Mutating a nanobody against a Uma2 family endonuclease

The target is a Uma2 family endonuclease from Thermosulfurimonas.

Target sequence: MALSRTEILSPAVSRRRYTYRDLLEGRLPSGLYEIVGGEVVRMAPAGFVHGDWEGEVYYRLKQLLGHKGWLAVGEVGLVISKEPLTLRAADIVFLSRERCPERPRGYLEIPPDLVVEIERPGAGDIHAKLRDYFSFGVSRVLVINPEEKTLALYTSEGRVSFHSTEEEVEVLPGVRLSLKDLP

Starting nanobody, numbered sequentially: EVQLQASGGGLVQAGGSLRLSCAASGSGFSVLAMAWYRQSPGKERELVAKSATNGPYYADSVKGRFTISNDAAKNTVDLQMNSLKPEDTAVYYCNALVDVSSGSGEYLEAVWGQGTQVTVSS

All structures and outcomes here are computed predictions that have not been tested in the lab.

The first variant changes the binder's threonine 53 to isoleucine in CDR2 and aspartate 99 to glutamine in CDR3, and it ranks far worse than the start. Thr53 hydrogen bonds to the backbone of target Ile80 and rests against Ser135, while Asp99 hydrogen bonds to target His127 and forms a salt bridge with Arg131. The variant has no reliable predicted binding mode. Losing the hydroxyl or the charge could be responsible, but the two cannot be separated here.

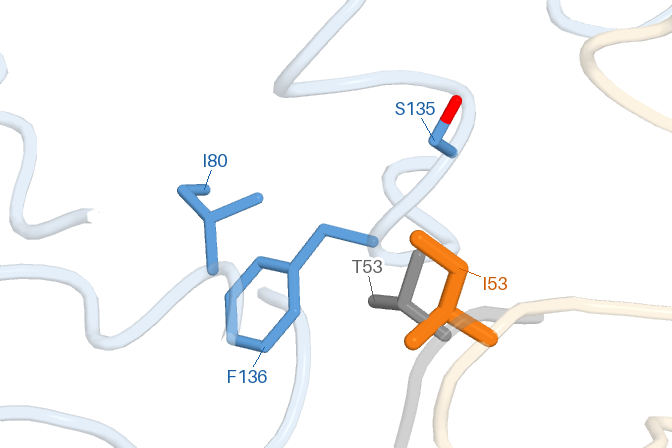
Threonine 53 to isoleucine near target Ile80, Ser135 and Phe136, with the old side chain gray, the new one orange and the target residues blue. Throughout, dashed lines are the polar contacts of just the one model drawn; the description keeps to bonds found in a majority of the models.

Mutating leucine 32 to aspartate, in CDR1 of the starting design, is predicted to be very damaging. Leu32 lies against target Arg131, and without it the nanobody cannot be placed with confidence. An acid beside an arginine looks attractive on paper, but this spot probably depends on nonpolar contact, which the carbon chain of arginine can offer.

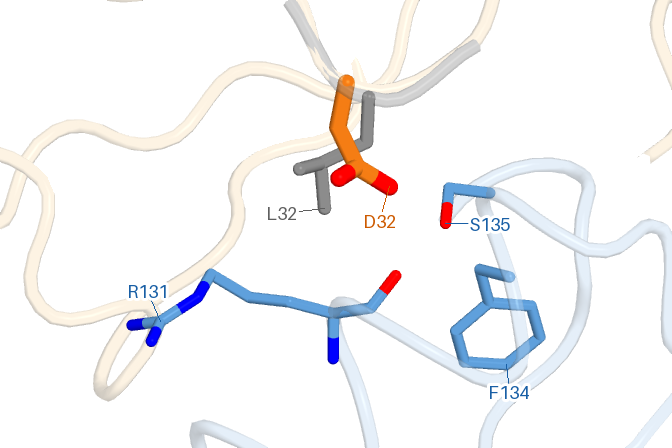
Leucine 32 to aspartate, overlaid on the earlier pose, with target Arg131, Phe134 and Ser135.

With aspartate 99 to glutamate, the design ranks worse than the start. The charge is unchanged, yet the pose becomes uncertain. The extra methylene may push the carboxylate out of position for target His127 and Arg131.

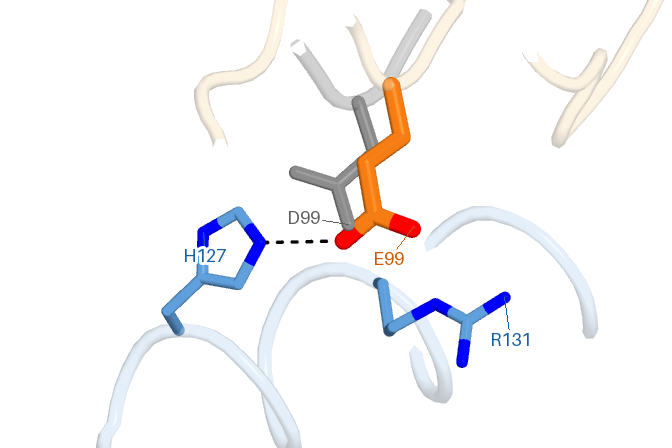
Aspartate 99 to glutamate beside target His127 and Arg131.

Changing leucine 108 to asparagine in CDR3 sharply decreases predicted affinity. Leu108 sits on His127, Leu130 and Phe134, along one face of a target helix. No dependable complex emerges for the variant, and a small polar amide is presumably a poor cover for this largely hydrophobic surface.

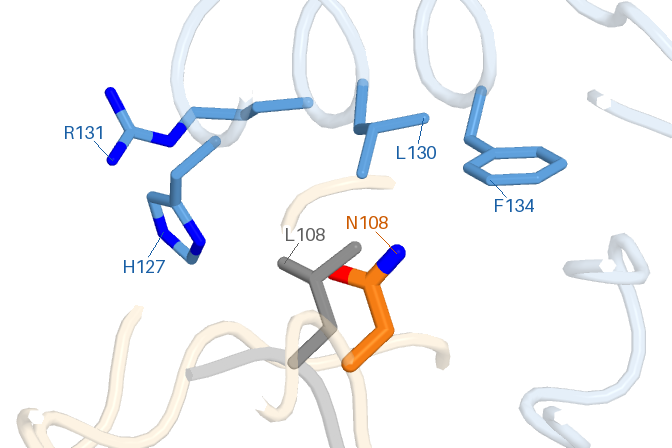
Leucine 108 to asparagine with target His127, Leu130, Arg131 and Phe134.

Alanine 52 to arginine, in CDR2, ranks better than the start. Ala52 only grazes target Ser135, Phe136 and Gly137, whereas Arg52 packs against Pro111, Phe136 and Gly137. No salt bridge appears, so the gain may come from reach more than charge. Elsewhere, binder Leu97 picks up target Ser156, and Ala110 replaces framework Tyr37 against target Glu157. Hydrogen bonds from binder Lys50 to target Ser156 and from Asn54 to the target's Glu109 backbone are lost. This variant becomes the running best.

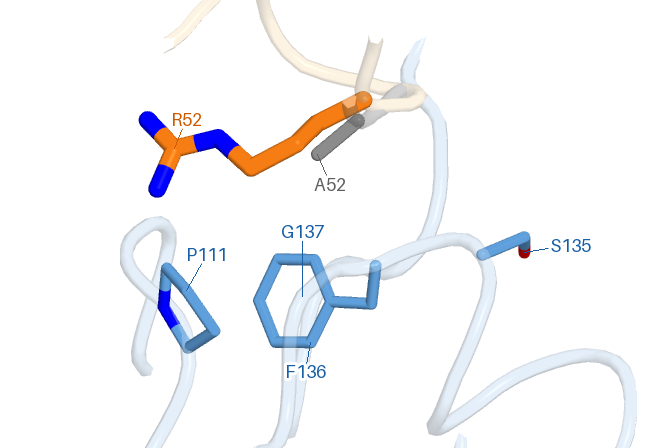
Alanine 52 to arginine with target Pro111, Ser135, Phe136 and Gly137.

On that background, leucine 32 to tyrosine ranks far worse. Where leucine lies against target Arg131, the tyrosine variant gives no trustworthy pose. Since aspartate also fares badly, the site seems to want a side chain that is both nonpolar and moderate in size.

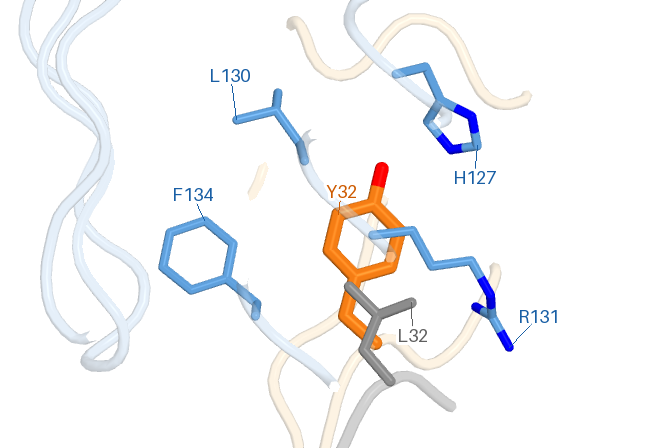
Leucine 32 to tyrosine with target His127, Leu130, Arg131 and Phe134.

Combining arginine 52 to lysine with glycine 105 to alanine in CDR3 causes a large decrease in predicted affinity. The pose is too uncertain to read. Lysine keeps the charge but may not reproduce arginine's fit against target Pro111, Phe136 and Gly137. Gly105 has no consistent target contact, though its flexibility could matter for the shape of the loop. Either mutation could be the cause.

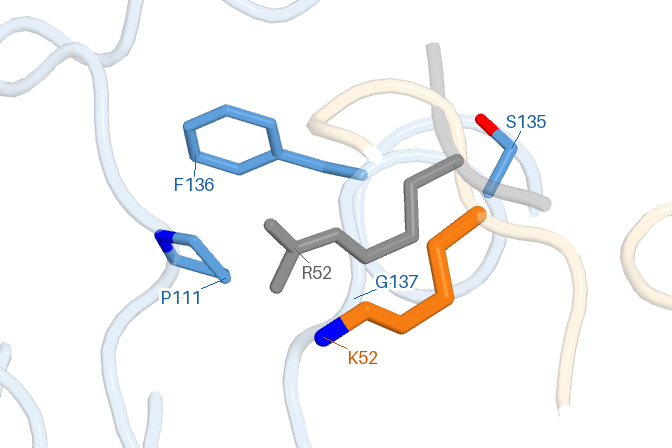
Arginine 52 to lysine with target Pro111, Ser135, Phe136 and Gly137.

Asparagine 54 to alanine, in CDR2, is predicted to be advantageous. Asn54 hydrogen bonds to the backbone of target Val79 and touches Lys82, while Ala54 settles against Pro111 and Phe136. Neighbouring Thr53 gains a hydrogen bond to the backbone of target Ser135, and Asp99 loses its packing against target His127. A methyl group on a nonpolar patch, perhaps with a better seated loop, seems to outweigh the lost hydrogen bond. Ala54 joins Arg52 in the running best.

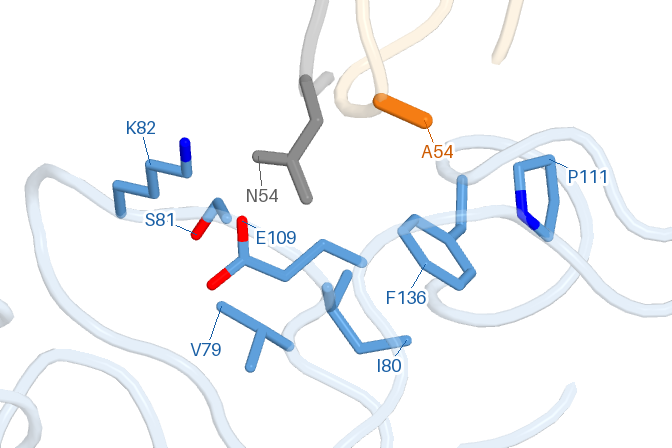
Asparagine 54 to alanine with target residues including Val79, Lys82, Pro111 and Phe136.

When alanine 33 to asparagine in CDR1 is paired with leucine 108 to phenylalanine, predicted affinity increases. Ala33 hardly reaches target Phe134, but Asn33 hydrogen bonds to its backbone. Leu108 by now contacts only Phe134, whereas Phe108 spreads over target His127, Leu130, Arg131, Phe134 and Tyr154, as might be expected of a broad ring on a hydrophobic face. Binder Asp99 also regains its packing against His127. Both mutations plausibly help, and both are carried into the running best.

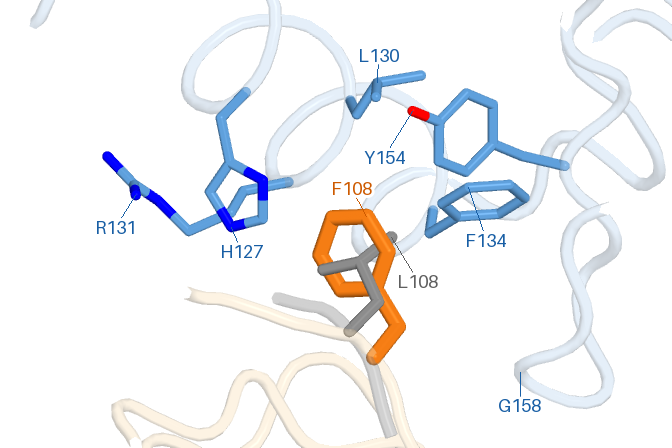
Leucine 108 to phenylalanine with target His127, Leu130, Arg131, Phe134 and Tyr154.

Leucine 97 to threonine, in CDR3, ranks worse than the running best. Leu97 packs against target Phe134 and Ser156, and Thr97 trades that for a hydrogen bond to the Ser156 backbone. The new bond apparently does not repay the lost hydrophobic contact.

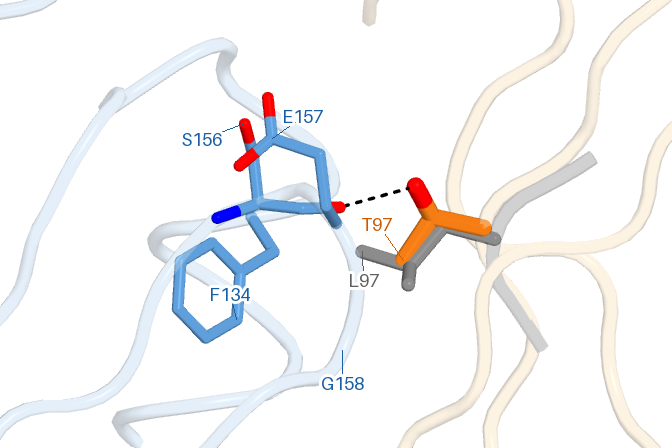
Leucine 97 to threonine with target Phe134, Ser156, Glu157 and Gly158.

Taking arginine 52 to isoleucine and phenylalanine 108 back to leucine is predicted to be damaging. Ile52 keeps contact with target Gly137 but touches Phe136 in place of Pro111. Leu108 reaches only target Phe134, and binder Asp99 loses its hydrogen bond and packing with His127. Thinner coverage of the helix is a likely cause, although Ile52 may contribute.

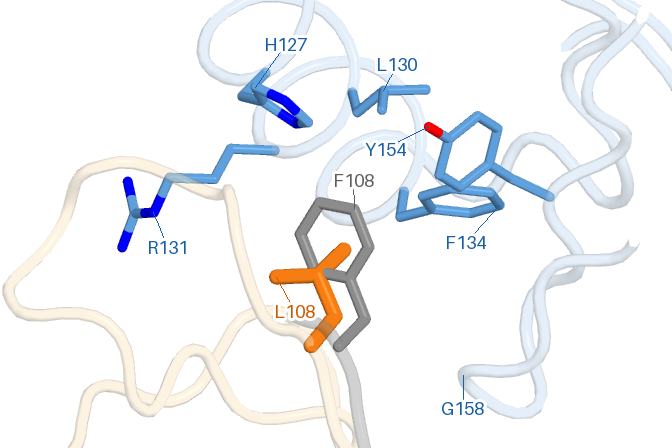
Phenylalanine 108 to leucine with target His127, Leu130, Arg131, Phe134 and Tyr154.

A variant with arginine 52 to methionine and glutamate 106 to histidine in CDR3 ranks about the same, so the running best stands. Met52 holds on to target Gly137 but loses Pro111. His106 lies against target His127 as Glu106 does, without putting a negative charge near target Asp125. The mutations may each be neutral, or a small loss and a small gain may cancel.

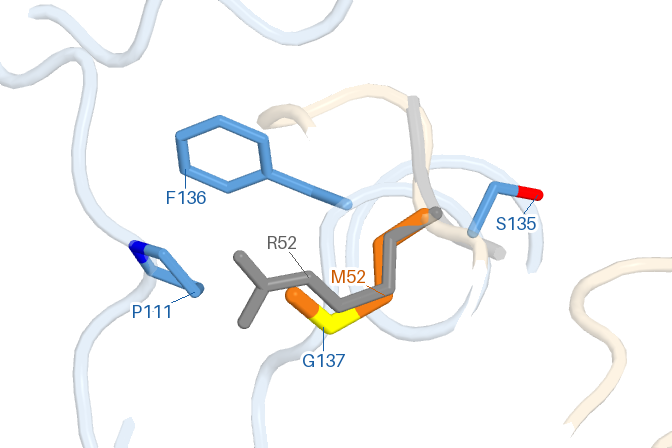
Arginine 52 to methionine with target Pro111, Ser135, Phe136 and Gly137.

Aspartate 99 to tyrosine together with alanine 110 to serine, both in CDR3, is predicted to be tolerated, with no clear gain, and is not kept. Tyr99 gives up the salt bridge but packs against and hydrogen bonds to both target His127 and Arg131. Ser110 touches target Glu157 just as alanine does, while binder Glu106 and Phe108 lose contact with His127. At least in this setting, position 99 can do without a negative charge.

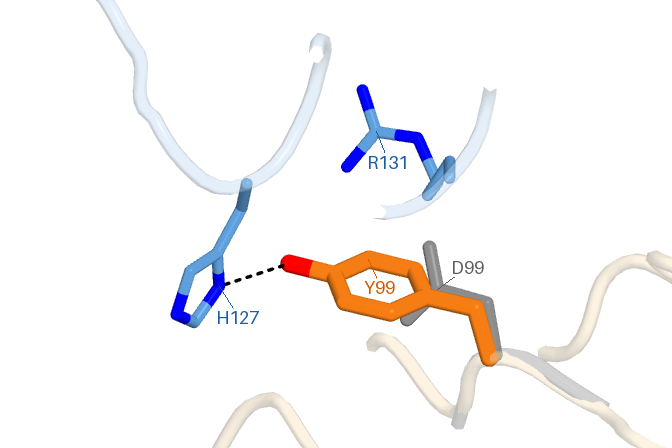
Aspartate 99 to tyrosine beside target His127 and Arg131.

Mutating phenylalanine 108 to glutamate makes predicted affinity fall steeply. The ring that covers target Leu130, Phe134 and Tyr154 is gone, and the complex is no longer confidently modelled. Burying a carboxylate there probably costs more than nearby Arg131 can return, in line with the asparagine result.

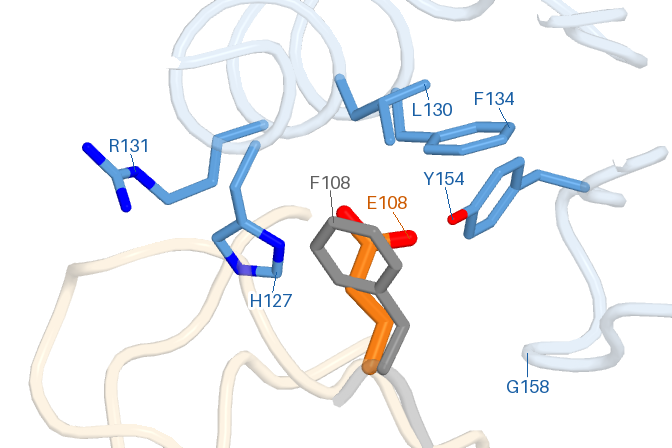
Phenylalanine 108 to glutamate, overlaid on the earlier pose, with target His127, Leu130, Arg131, Phe134 and Tyr154.

Leucine 32 to aspartate, this time on the current running best, again ranks far worse. Here Leu32 lies against target Arg131 and hydrogen bonds through its backbone to Ser135, and the variant has no convincing pose. The gains elsewhere do not appear to make this leucine dispensable.

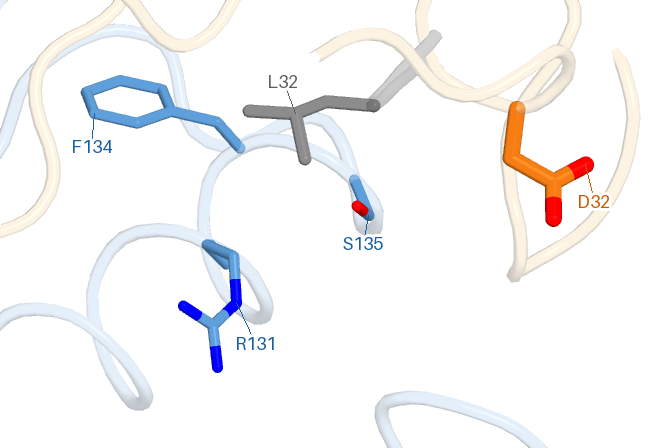
Leucine 32 to aspartate, overlaid on the earlier design's pose, with target Arg131, Phe134 and Ser135.

The best design overall carries alanine 33 to asparagine, alanine 52 to arginine, asparagine 54 to alanine and leucine 108 to phenylalanine. It ranks far better than the start, and its predicted interface is confident.

Final sequence: EVQLQASGGGLVQAGGSLRLSCAASGSGFSVLNMAWYRQSPGKERELVAKSRTAGPYYADSVKGRFTISNDAAKNTVDLQMNSLKPEDTAVYYCNALVDVSSGSGEYFEAVWGQGTQVTVSS

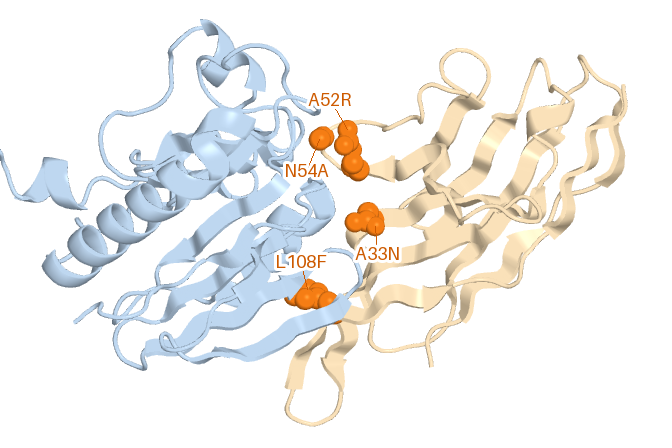
The final complex, with the target pale blue, the binder pale orange and the side chains that differ from the start as orange spheres.

The predictions favor a binder that covers the target's helical face around His127, Leu130, Arg131 and Phe134 with nonpolar side chains: leucine at 32 and 97, and phenylalanine at 108. That ring arrives together with Asn33 and its bond to the target backbone, so their separate shares are unknown. Position 99 should engage target His127 and Arg131, as aspartate does and as tyrosine can alongside Ser110. In CDR2 the predictions favor keeping Thr53 for its hydrogen bonds to the target backbone, alanine at 54 against target Pro111 and Phe136, and arginine at 52, with methionine tolerated alongside His106.

They disfavor polar or acidic residues at 108, aspartate or tyrosine at 32, threonine at 97 and glutamate at 99. Ile53 with Gln99, and Lys52 with Ala105, are also disfavored, though only tested as pairs. Across these variants, giving up hydrophobic packing for a possible hydrogen bond or charge pair tends to lower predicted affinity.